# Mutating a minibinder against Drosophila MIX23

The target was Protein MIX23 from Sophophora.

Target sequence: MYREALKKMRDVDDKIIYALNALPTESFKGQVNSESTCRDLYAKLQESHLARQESIRSCITISASNLKKLREKRETQPDDVDTDNQFRAEQRKLRVLQAELNVEDIIKERSYKTFNERCRSYFHAGQ

Starting minibinder sequence: MDSEFLKPVIELIEQEAKDLKSIVRLLLKLASDSGGTDVIRRIIKSLDEIIKELKLLLKKLRKN

Co-folded model of the target and the binder:
């Protein structure tokens, strides 16, 4: 469910990048509406990225807290197979969440590069 | 799905669904200013489907 939601939201970013790359470059030159629209669109993508990043960080905090509790339980019940299995599963979950955060950094860089290339004269002037 | 992640997932999906409506409007404006293309129209249709899928996910999560 959580990774499914992230995948769908990242698909939005992919589709917007594809749309920008499909438009003729001359379409943006000297058009005031295109400049404003390009700037607003980038801002919305950045808002989406920051929201995903914050959501992933919240899940990392929860997972790290759970891992601490399971570590303590393992110390008091060293022969409990269920506790050991839960600890290992939580470790895997934390690693996946950290990887998802790294993916957000890659998406951010890609979005900046594409908008800088396609909205260049307006994007830099409006910075 | 782990129930402890429920709150951040609901908040994320709600924010994204709200932002997607704005993104569709901005893409329509960009396509209109650029003369519009079949590619942009297909992408907008695909984004409308994603909005529907996110709303379905919210409905599933709220049925907890």
């Amino acid at each position: 469910m959580y990774r499914e939601a992230l995948k769908k939201m990242r698909d939005v970013d992919d589709k917007i990048i594809y749309a920008l790359n499909a438009l003729p470059t001359e379409s943006f030159k000297g058009q005031v509406n295109s400049e404003s629209t390009c700037r607003d669109l980038y801002a919305k993508l950045q808002e989406s990225h920051l929201a995903r990043q914050e959501s992933i960080r919240s899940c990392i905090t929860i997972s790290a807290s759970n891992l601490k509790k399971l570590r303590e339980k393992r110390e008091t019940q060293p022969d409990d197979v269920d506790t050991d299995n839960q600890f290992r599963a939580e470790q895997r979950k934390l690693r996946v969440l950290q990887a998802e955060l790294n993916v957000e950094d890659i998406i951010k860089e890609r979005s900046y590069k594409t908008f800088n290339e396609r909205c260049r004269s307006y994007f830099h002037a409006g910075q | 799905m782990d129930s402890e992640f429920l709150k951040p997932v609901i908040e994320l999906i709600e924010q994204e669904a709200k932002d997607l409506k704005s993104i569709v409007r901005l893409l329509l404006k960009l396509a209109s200013d650029s003369g519009g293309t079949d590619v942009i129209r297909r992408i907008i249709k695909s984004l409308d489907e994603i909005i529907k899928e996110l709303k379905l996910l919210l409905k599933k999560l709220r049925k907890n």

All structures were predicted and every statement about binding was inferred from them, with nothing measured.

## p.Leu57Ile

Predicted affinity following p.Leu57Ile turned out essentially unchanged. Leu57, in the binder's second helix, had rested against target Met1 and Ala5. Isoleucine, an isomer that branches closer to the backbone, kept the contact with Ala5 and exchanged Met1 for target Glu4. Either hydrophobic shape apparently served here, and the starting design remained the current lead.

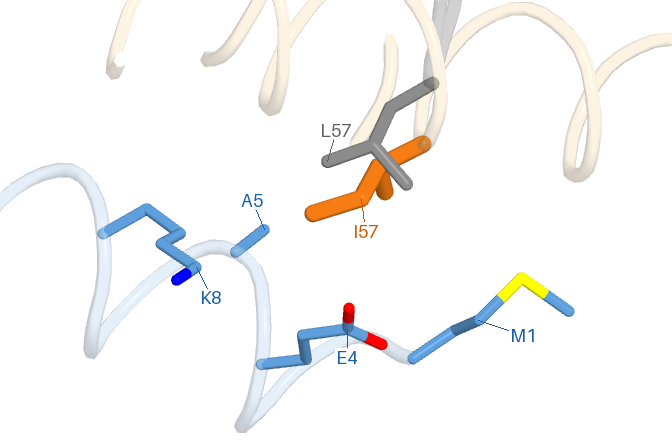
The p.Leu57Ile site near target Met1, Glu4, Ala5 and Lys8, with the old side chain in gray, the new one in orange and target residues in blue. Each close-up shows one of several predicted models, with close polar atoms joined by dashes; the text follows the consensus of the predictions, so the two can differ.

## p.Glu53Gln

The p.Glu53Gln mutant was predicted to match the current lead as a binder. Glu53, also in the second helix, had lain against target Lys8 and formed a salt bridge with it. Glutamine, similar in size but uncharged, kept the packing and made a hydrogen bond instead. A neutral polar partner therefore seemed sufficient for this lysine. The mutation was not carried forward.

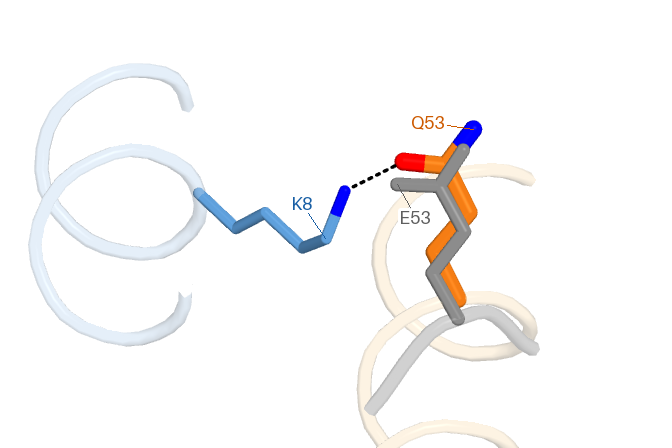
The p.Glu53Gln site beside target Lys8.

## p.Glu16Ala and p.Ile23Glu

The calculations indicated that p.Glu16Ala with p.Ile23Glu strongly disfavored complex formation. Both positions lay in the binder's first helix. Glu16 had packed against target Met9 and hydrogen-bonded to Ser48, while Ile23 had nestled among target Ile16, Leu41 and Lys44.

The mutant could not be placed reliably on the target, so its contacts were unknown. Alanine cannot make a side-chain hydrogen bond, and burying a glutamate among hydrophobic groups carries a steep cost in lost hydration. Either effect could have contributed, and the pair was discarded.

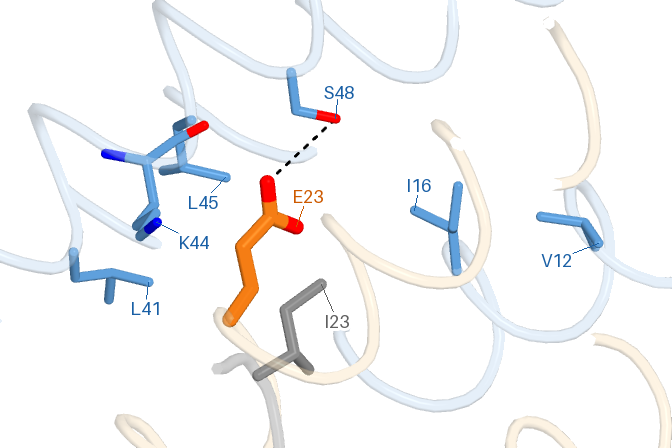
The p.Ile23Glu site among target Val12, Ile16, Leu41, Lys44, Leu45 and Ser48.

## p.Leu30Val and p.Leu61Ile

The combination of p.Leu30Val and p.Leu61Ile hurt predicted binding. Leu30, late in the binder's first helix, had contacted target Leu23, Phe28, Ser34 and Thr37. Leu61, near the end of the second helix, had touched target Met1.

No dependable binding geometry emerged for this mutant. Valine has less reach than leucine, and both replacements branch at the beta carbon, which helices accommodate less readily. These were plausible causes, but the effects of the two mutations could not be separated, and neither was kept.

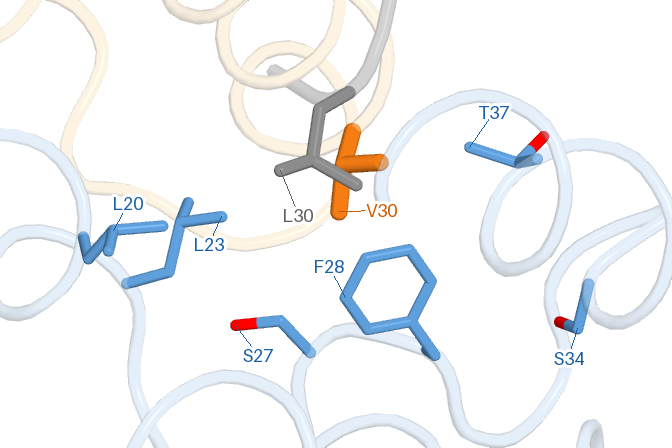
The p.Leu30Val site with target Leu20, Leu23, Ser27, Phe28, Ser34 and Thr37.

## p.Asp2Tyr

With p.Asp2Tyr in place, the target was predicted to be engaged about as well as by the current lead. Asp2, in the binder's N-terminal loop, had formed a salt bridge with target Lys93. Tyrosine packed against that lysine instead, as an aromatic ring can along a long aliphatic side chain. Elsewhere, binder Ile23 lost touch with target Lys44. The salt bridge appeared replaceable, but with no advantage to tyrosine, Asp2 stayed.

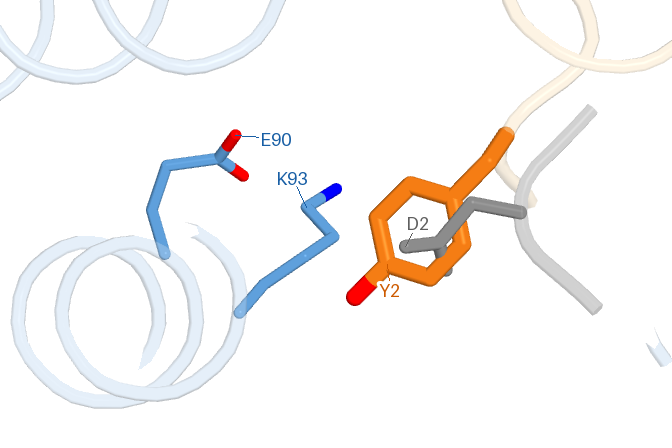
The p.Asp2Tyr site near target Glu90 and Lys93.

## p.Asp2Ser and p.Glu4Phe

Computed affinity following p.Asp2Ser and p.Glu4Phe came out lower. Binder Asp2 and Glu4 had both formed salt bridges with target Lys93. Glu4, at the start of the first helix, had also packed against target Ile62, hydrogen-bonded to Asn66 and sat near the like charge of Glu90.

Ser2 made no lasting contact, and Phe4 only packed against target Ile62 and Asn66. Removing the possible repulsion from Glu90 perhaps failed to make up for leaving Lys93 without an acidic partner and losing the hydrogen bond. Neither mutation could be blamed individually, and both were dropped.

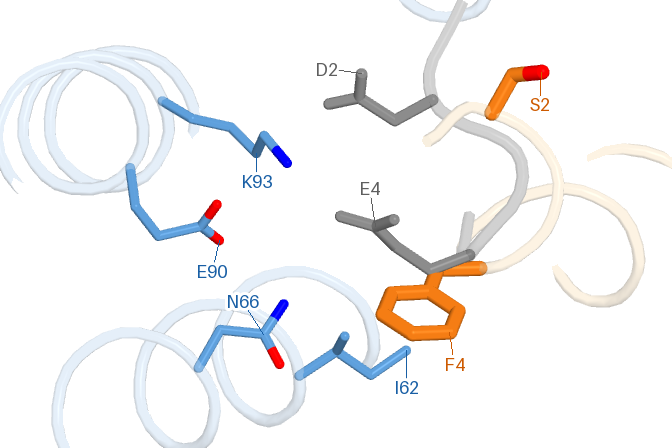
The p.Glu4Phe and p.Asp2Ser sites with target Ile62, Asn66, Glu90 and Lys93.

## p.Glu4Asp

The current lead was matched in predicted binding by the p.Glu4Asp mutant. The shorter acid preserved the packing against target Ile62 and the hydrogen bond to Asn66. It gave up both the salt bridge to target Lys93 and the proximity to Glu90, changes that may have offset each other. Unlike the preceding mutant, this one still offered Asp2 to the lysine. Glu4 was retained.

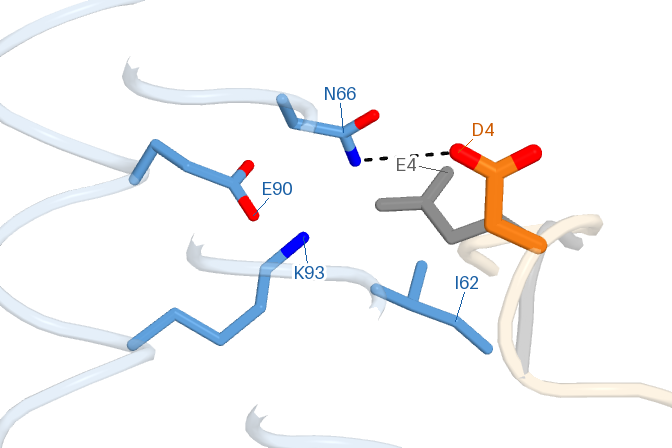
The p.Glu4Asp site with target Ile62, Asn66, Glu90 and Lys93.

## p.Leu30Ala

The calculations indicated that p.Leu30Ala disfavored formation of the complex. Where leucine had reached target Leu23, Phe28, Ser34 and Thr37, alanine offered only a methyl group, and the mutant's position on the target became uncertain. Because alanine suits helices well, lost hydrophobic packing was the likelier explanation. This single mutation showed that position 30 mattered in its own right, and Leu30 was kept.

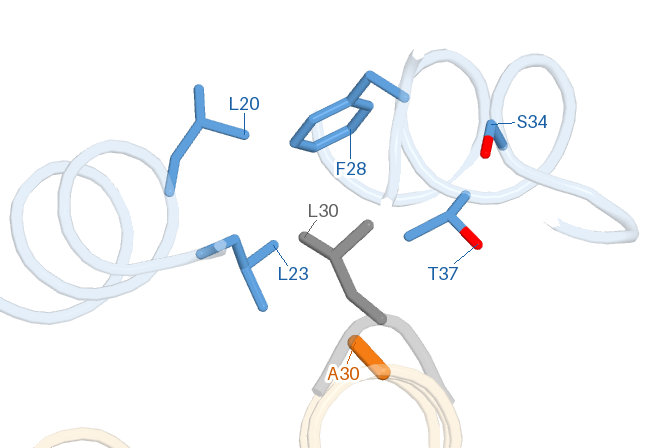
The p.Leu30Ala site with target Leu20, Leu23, Phe28, Ser34 and Thr37.

## p.Asp33Asn

The p.Asp33Asn change was neutral for predicted binding. Asp33, near the end of the binder's first helix, had only grazed target Gln31, Asn33, Ser34 and Thr37. Asparagine packed against Gln31 and hydrogen-bonded to Ser34. An exposed hydrogen bond often just replaces one to water, which may explain why the closer contact brought no clear benefit. The current lead stayed as it was.

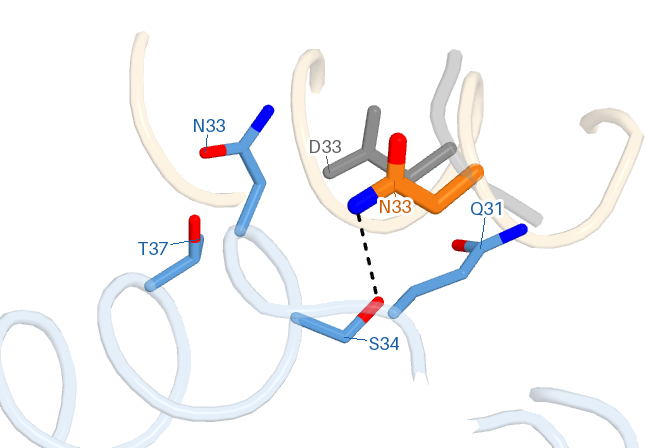
The p.Asp33Asn site near target Gln31, Asn33, Ser34 and Thr37.

## p.Leu20Phe

With p.Leu20Phe in place, the modelled binder engaged the target better than the current lead did. Leu20, midway along the first helix, had touched only target Val12. Phenylalanine reached both Val12 and Met9, and nearby binder Glu16 gained packing against target Ser48. The larger ring probably filled hydrophobic space that leucine had left open, and methionine is a good neighbor for aromatic rings. This mutant became the current lead.

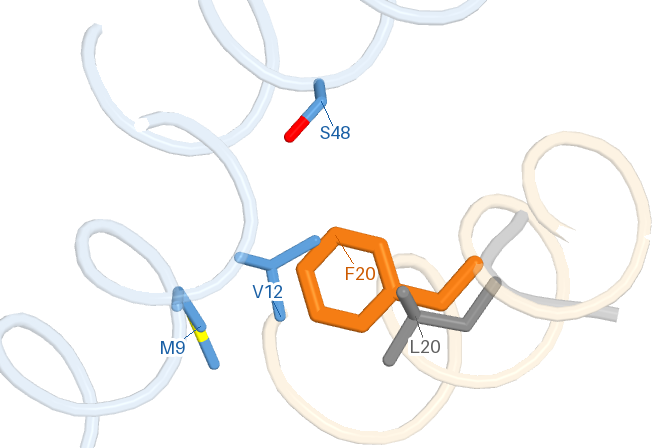
The p.Leu20Phe site with target Met9, Val12 and Ser48.

## p.Ser34Arg

Predicted affinity following p.Ser34Arg turned out higher. Binder Ser34, at the end of the first helix, had packed against target Ser27 and made a backbone hydrogen bond with it. Arginine instead hydrogen-bonded to the target's own Ser34 and to the backbone of target Arg118. Its length and hydrogen-bond donors plausibly let it reach acceptors that serine could not.

Elsewhere, binder Asp19 gained a salt bridge to target Lys44. Binder Pro8 lost its backbone hydrogen bond to target Ser55, while binder Phe20 and Ser22 lost contact with target Val12 and Lys44, respectively. The predicted gain thus reflected a balance of changes. Arg34 joined Phe20 in the current lead.

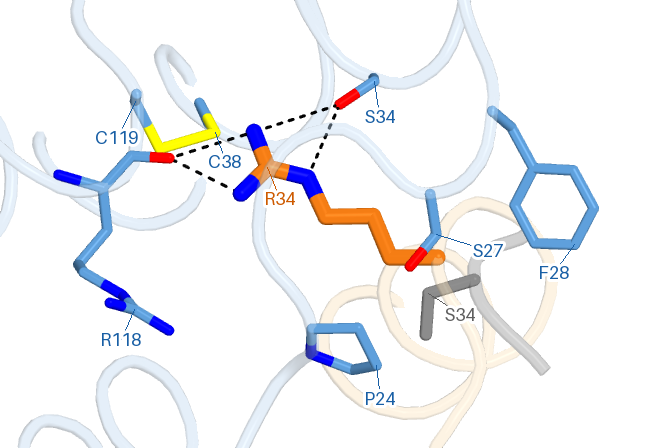
The p.Ser34Arg site with target Pro24, Ser27, Phe28, Ser34, Cys38, Arg118 and Cys119.

## p.Asp33Gln and p.Leu47Ile

The mutant carrying p.Asp33Gln and p.Leu47Ile was predicted to outperform the current lead as a binder. Where Asp33 had made only glancing contact, the longer, neutral glutamine packed against target Ser34 and hydrogen-bonded to Thr37. In the second helix, Ile47 contacted target Val12 and Lys15, just as leucine had.

Binder Phe20 regained its packing against target Met9 and Val12, and binder Ser22 returned to target Lys44. Binder Asp19 lost its salt bridge to that lysine, and binder Ile40 lost touch with target Ala19. Glutamine's reach or a better fit around Ile47 might have helped, but neither mutation was tested alone. Both were carried into the current lead.

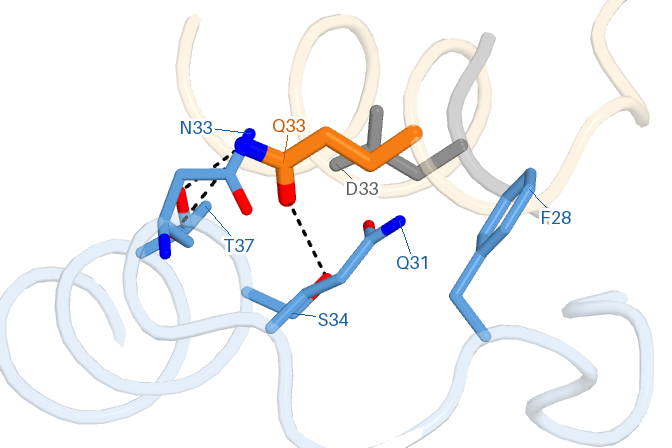
The p.Asp33Gln site with target Phe28, Gln31, Asn33, Ser34 and Thr37.

## p.Asp19Leu

According to the calculations, p.Asp19Leu was neutral toward complex formation. Asp19, in the binder's first helix, had sat close to the like charge of target Glu47. Leucine removed that pairing and packed against target Glu47 and Ser48. The repulsion may have been mild, and these polar neighbors probably offered little reward for a hydrophobic side chain. Asp19 remained.

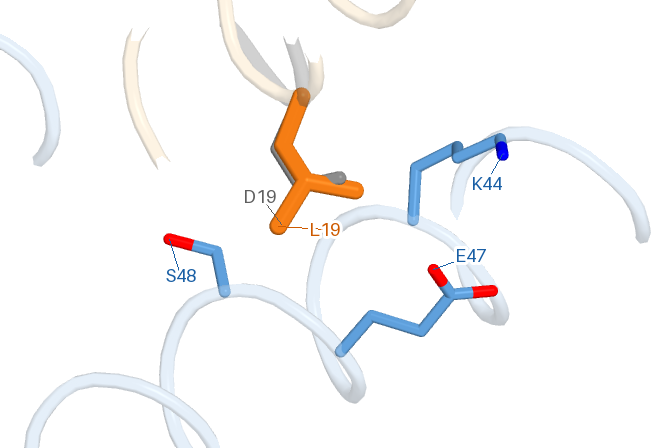
The p.Asp19Leu site near target Lys44, Glu47 and Ser48.

## p.Gly36Ala

The p.Gly36Ala change neither helped nor hurt predicted binding. In the loop between the binder's helices, glycine and alanine alike only brushed target Pro24, so the added methyl group found little to pack against. A salt bridge that binder Arg34 made with target Glu26 in the current lead disappeared without evident cost. The mutation was not adopted.

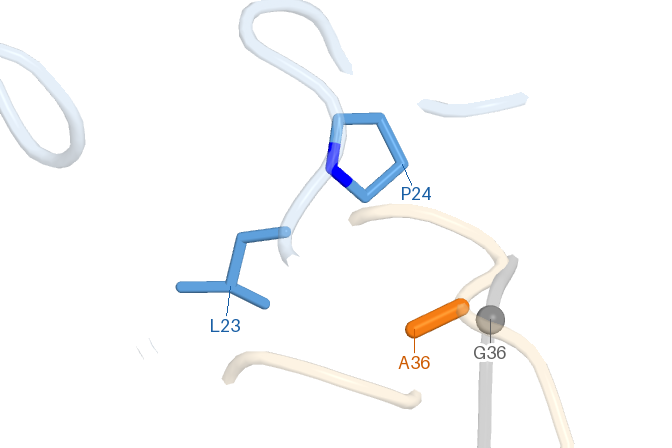
The p.Gly36Ala site beside target Leu23 and Pro24.

## p.Glu16Gln

With p.Glu16Gln in place, predicted engagement of the target equaled that of the current lead. Binder Glu16 had packed against target Met9 and Ser48, hydrogen-bonded to Ser48 and formed a salt bridge with Arg52. Glutamine still touched Met9 and hydrogen-bonded to Arg52 and to Ser48, including its backbone.

Binder Leu12 lost contact with target Ala51, and the bridge from binder Arg34 to target Glu26 was again absent. As at position 53, an amide seemed able to stand in for an acid when hydrogen bonding was preserved. Glu16 was kept.

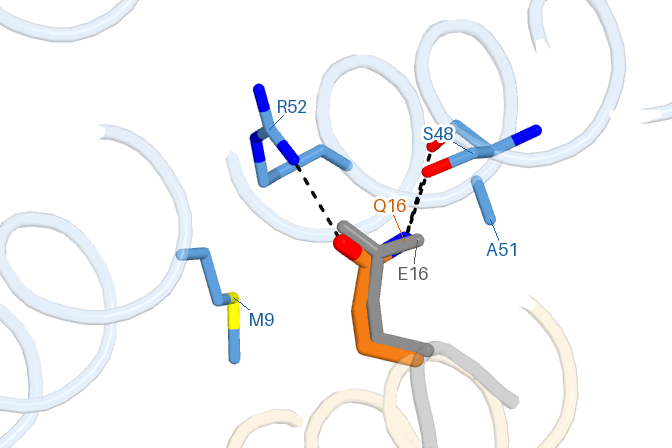
The p.Glu16Gln site with target Met9, Ser48, Ala51 and Arg52.

## p.Ile13Met

Computed affinity following p.Ile13Met proved lower. Isoleucine and methionine at this first-helix position both contacted target Ala5 and Met9, but the binder shifted on the target. Binder Met1, Phe5 and Leu6 gained contacts with target Cys59, Ser58 and Tyr2, respectively. Binder Glu4 moved away from target Glu90, but also lost its packing against Ile62 and its hydrogen bond to Asn66. The longer, unbranched methionine may have disturbed how the helix sat, with effects well beyond its own site. Ile13 was retained.

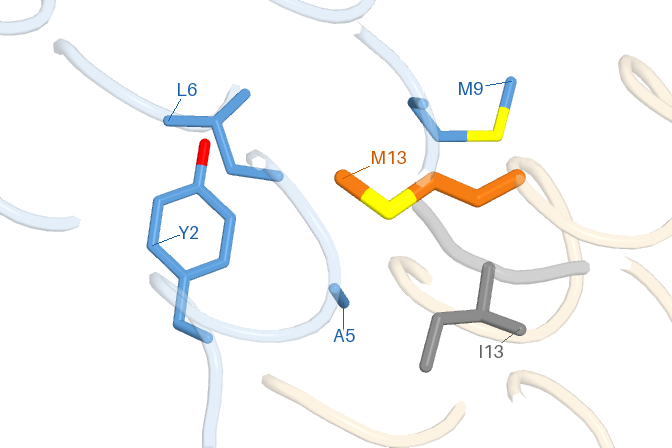
The p.Ile13Met site with target Tyr2, Ala5, Leu6 and Met9.

## p.Leu30Met and p.Leu54Val

Against the mutant carrying p.Leu30Met and p.Leu54Val, the current lead was predicted to be the better binder. Leu30 had by then been contacting target Leu23, Thr37 and Cys38, and methionine kept these and added Leu41. In the second helix, Leu54 had packed against target Lys8 and Met9, whereas the shorter valine reached only Lys8. Binder Ile40 regained contact with target Ala19.

Lost packing against Met9, or the cost of immobilizing a flexible methionine, might have outweighed the added contacts, although the contacts alone did not settle the cause. Neither mutation was kept.

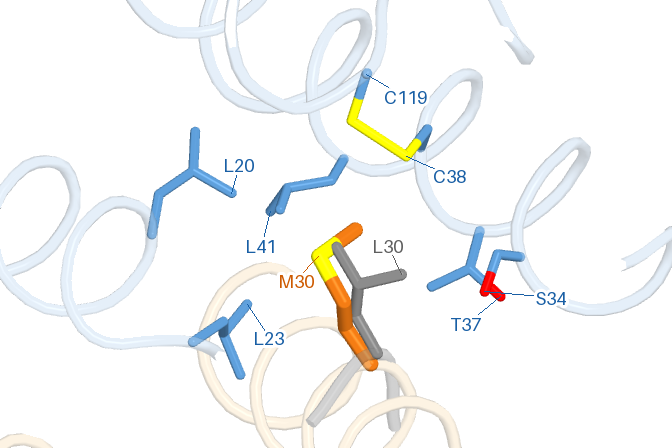
The p.Leu30Met site with target Leu20, Leu23, Ser34, Thr37, Cys38, Leu41 and Cys119.

## The resulting design and the target's preferences

The best design overall carried p.Leu20Phe, p.Asp33Gln, p.Ser34Arg and p.Leu47Ile. It was predicted to bind far better than the starting design, and its interface was modelled with confidence.

Final minibinder sequence: MDSEFLKPVIELIEQEAKDFKSIVRLLLKLASQRGGTDVIRRIIKSIDEIIKELKLLLKKLRKN

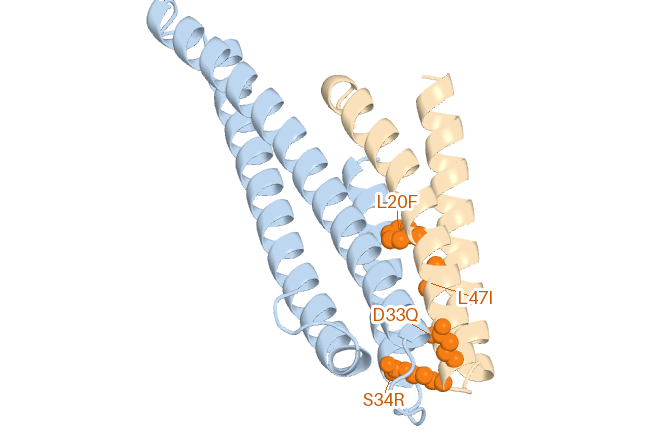
The whole final complex, with the target in pale blue, the binder in pale orange and the side chains that differ from the start as orange spheres.

The predictions favored a hydrophobic face running along both binder helices. In the first, they preferred compact isoleucine at 13, aromatic phenylalanine at 20 beside target Met9 and Val12, and leucine at 30 against target Leu23. Binder Phe5, Leu12 and Ile23 also packed extensively, as did Ile43, Ile47, Ile50 and Leu54 in the second helix, though none was mutated alone.

Around that face, the predictions favored polar side chains able to reach a partner: arginine at 34 and, in combination with Ile47, glutamine at 33. Positions 16 and 53 accepted either glutamate or glutamine, and position 4 accepted either acid, each hydrogen-bonding to target Asn66. Positions 2, 19, 36 and 57 tolerated the single substitutions tried.

The clearest changes to avoid were shrinking Leu30 to alanine and replacing Ile13 with methionine. Paired mutations also argued, less directly, against removing both acids near target Lys93, placing a charge at 23 while truncating 16, and substituting valine at 30 or 54. Added contacts did not by themselves improve predicted binding, and the predictions favored side chains that fitted their sites while leaving the binder well seated on the target.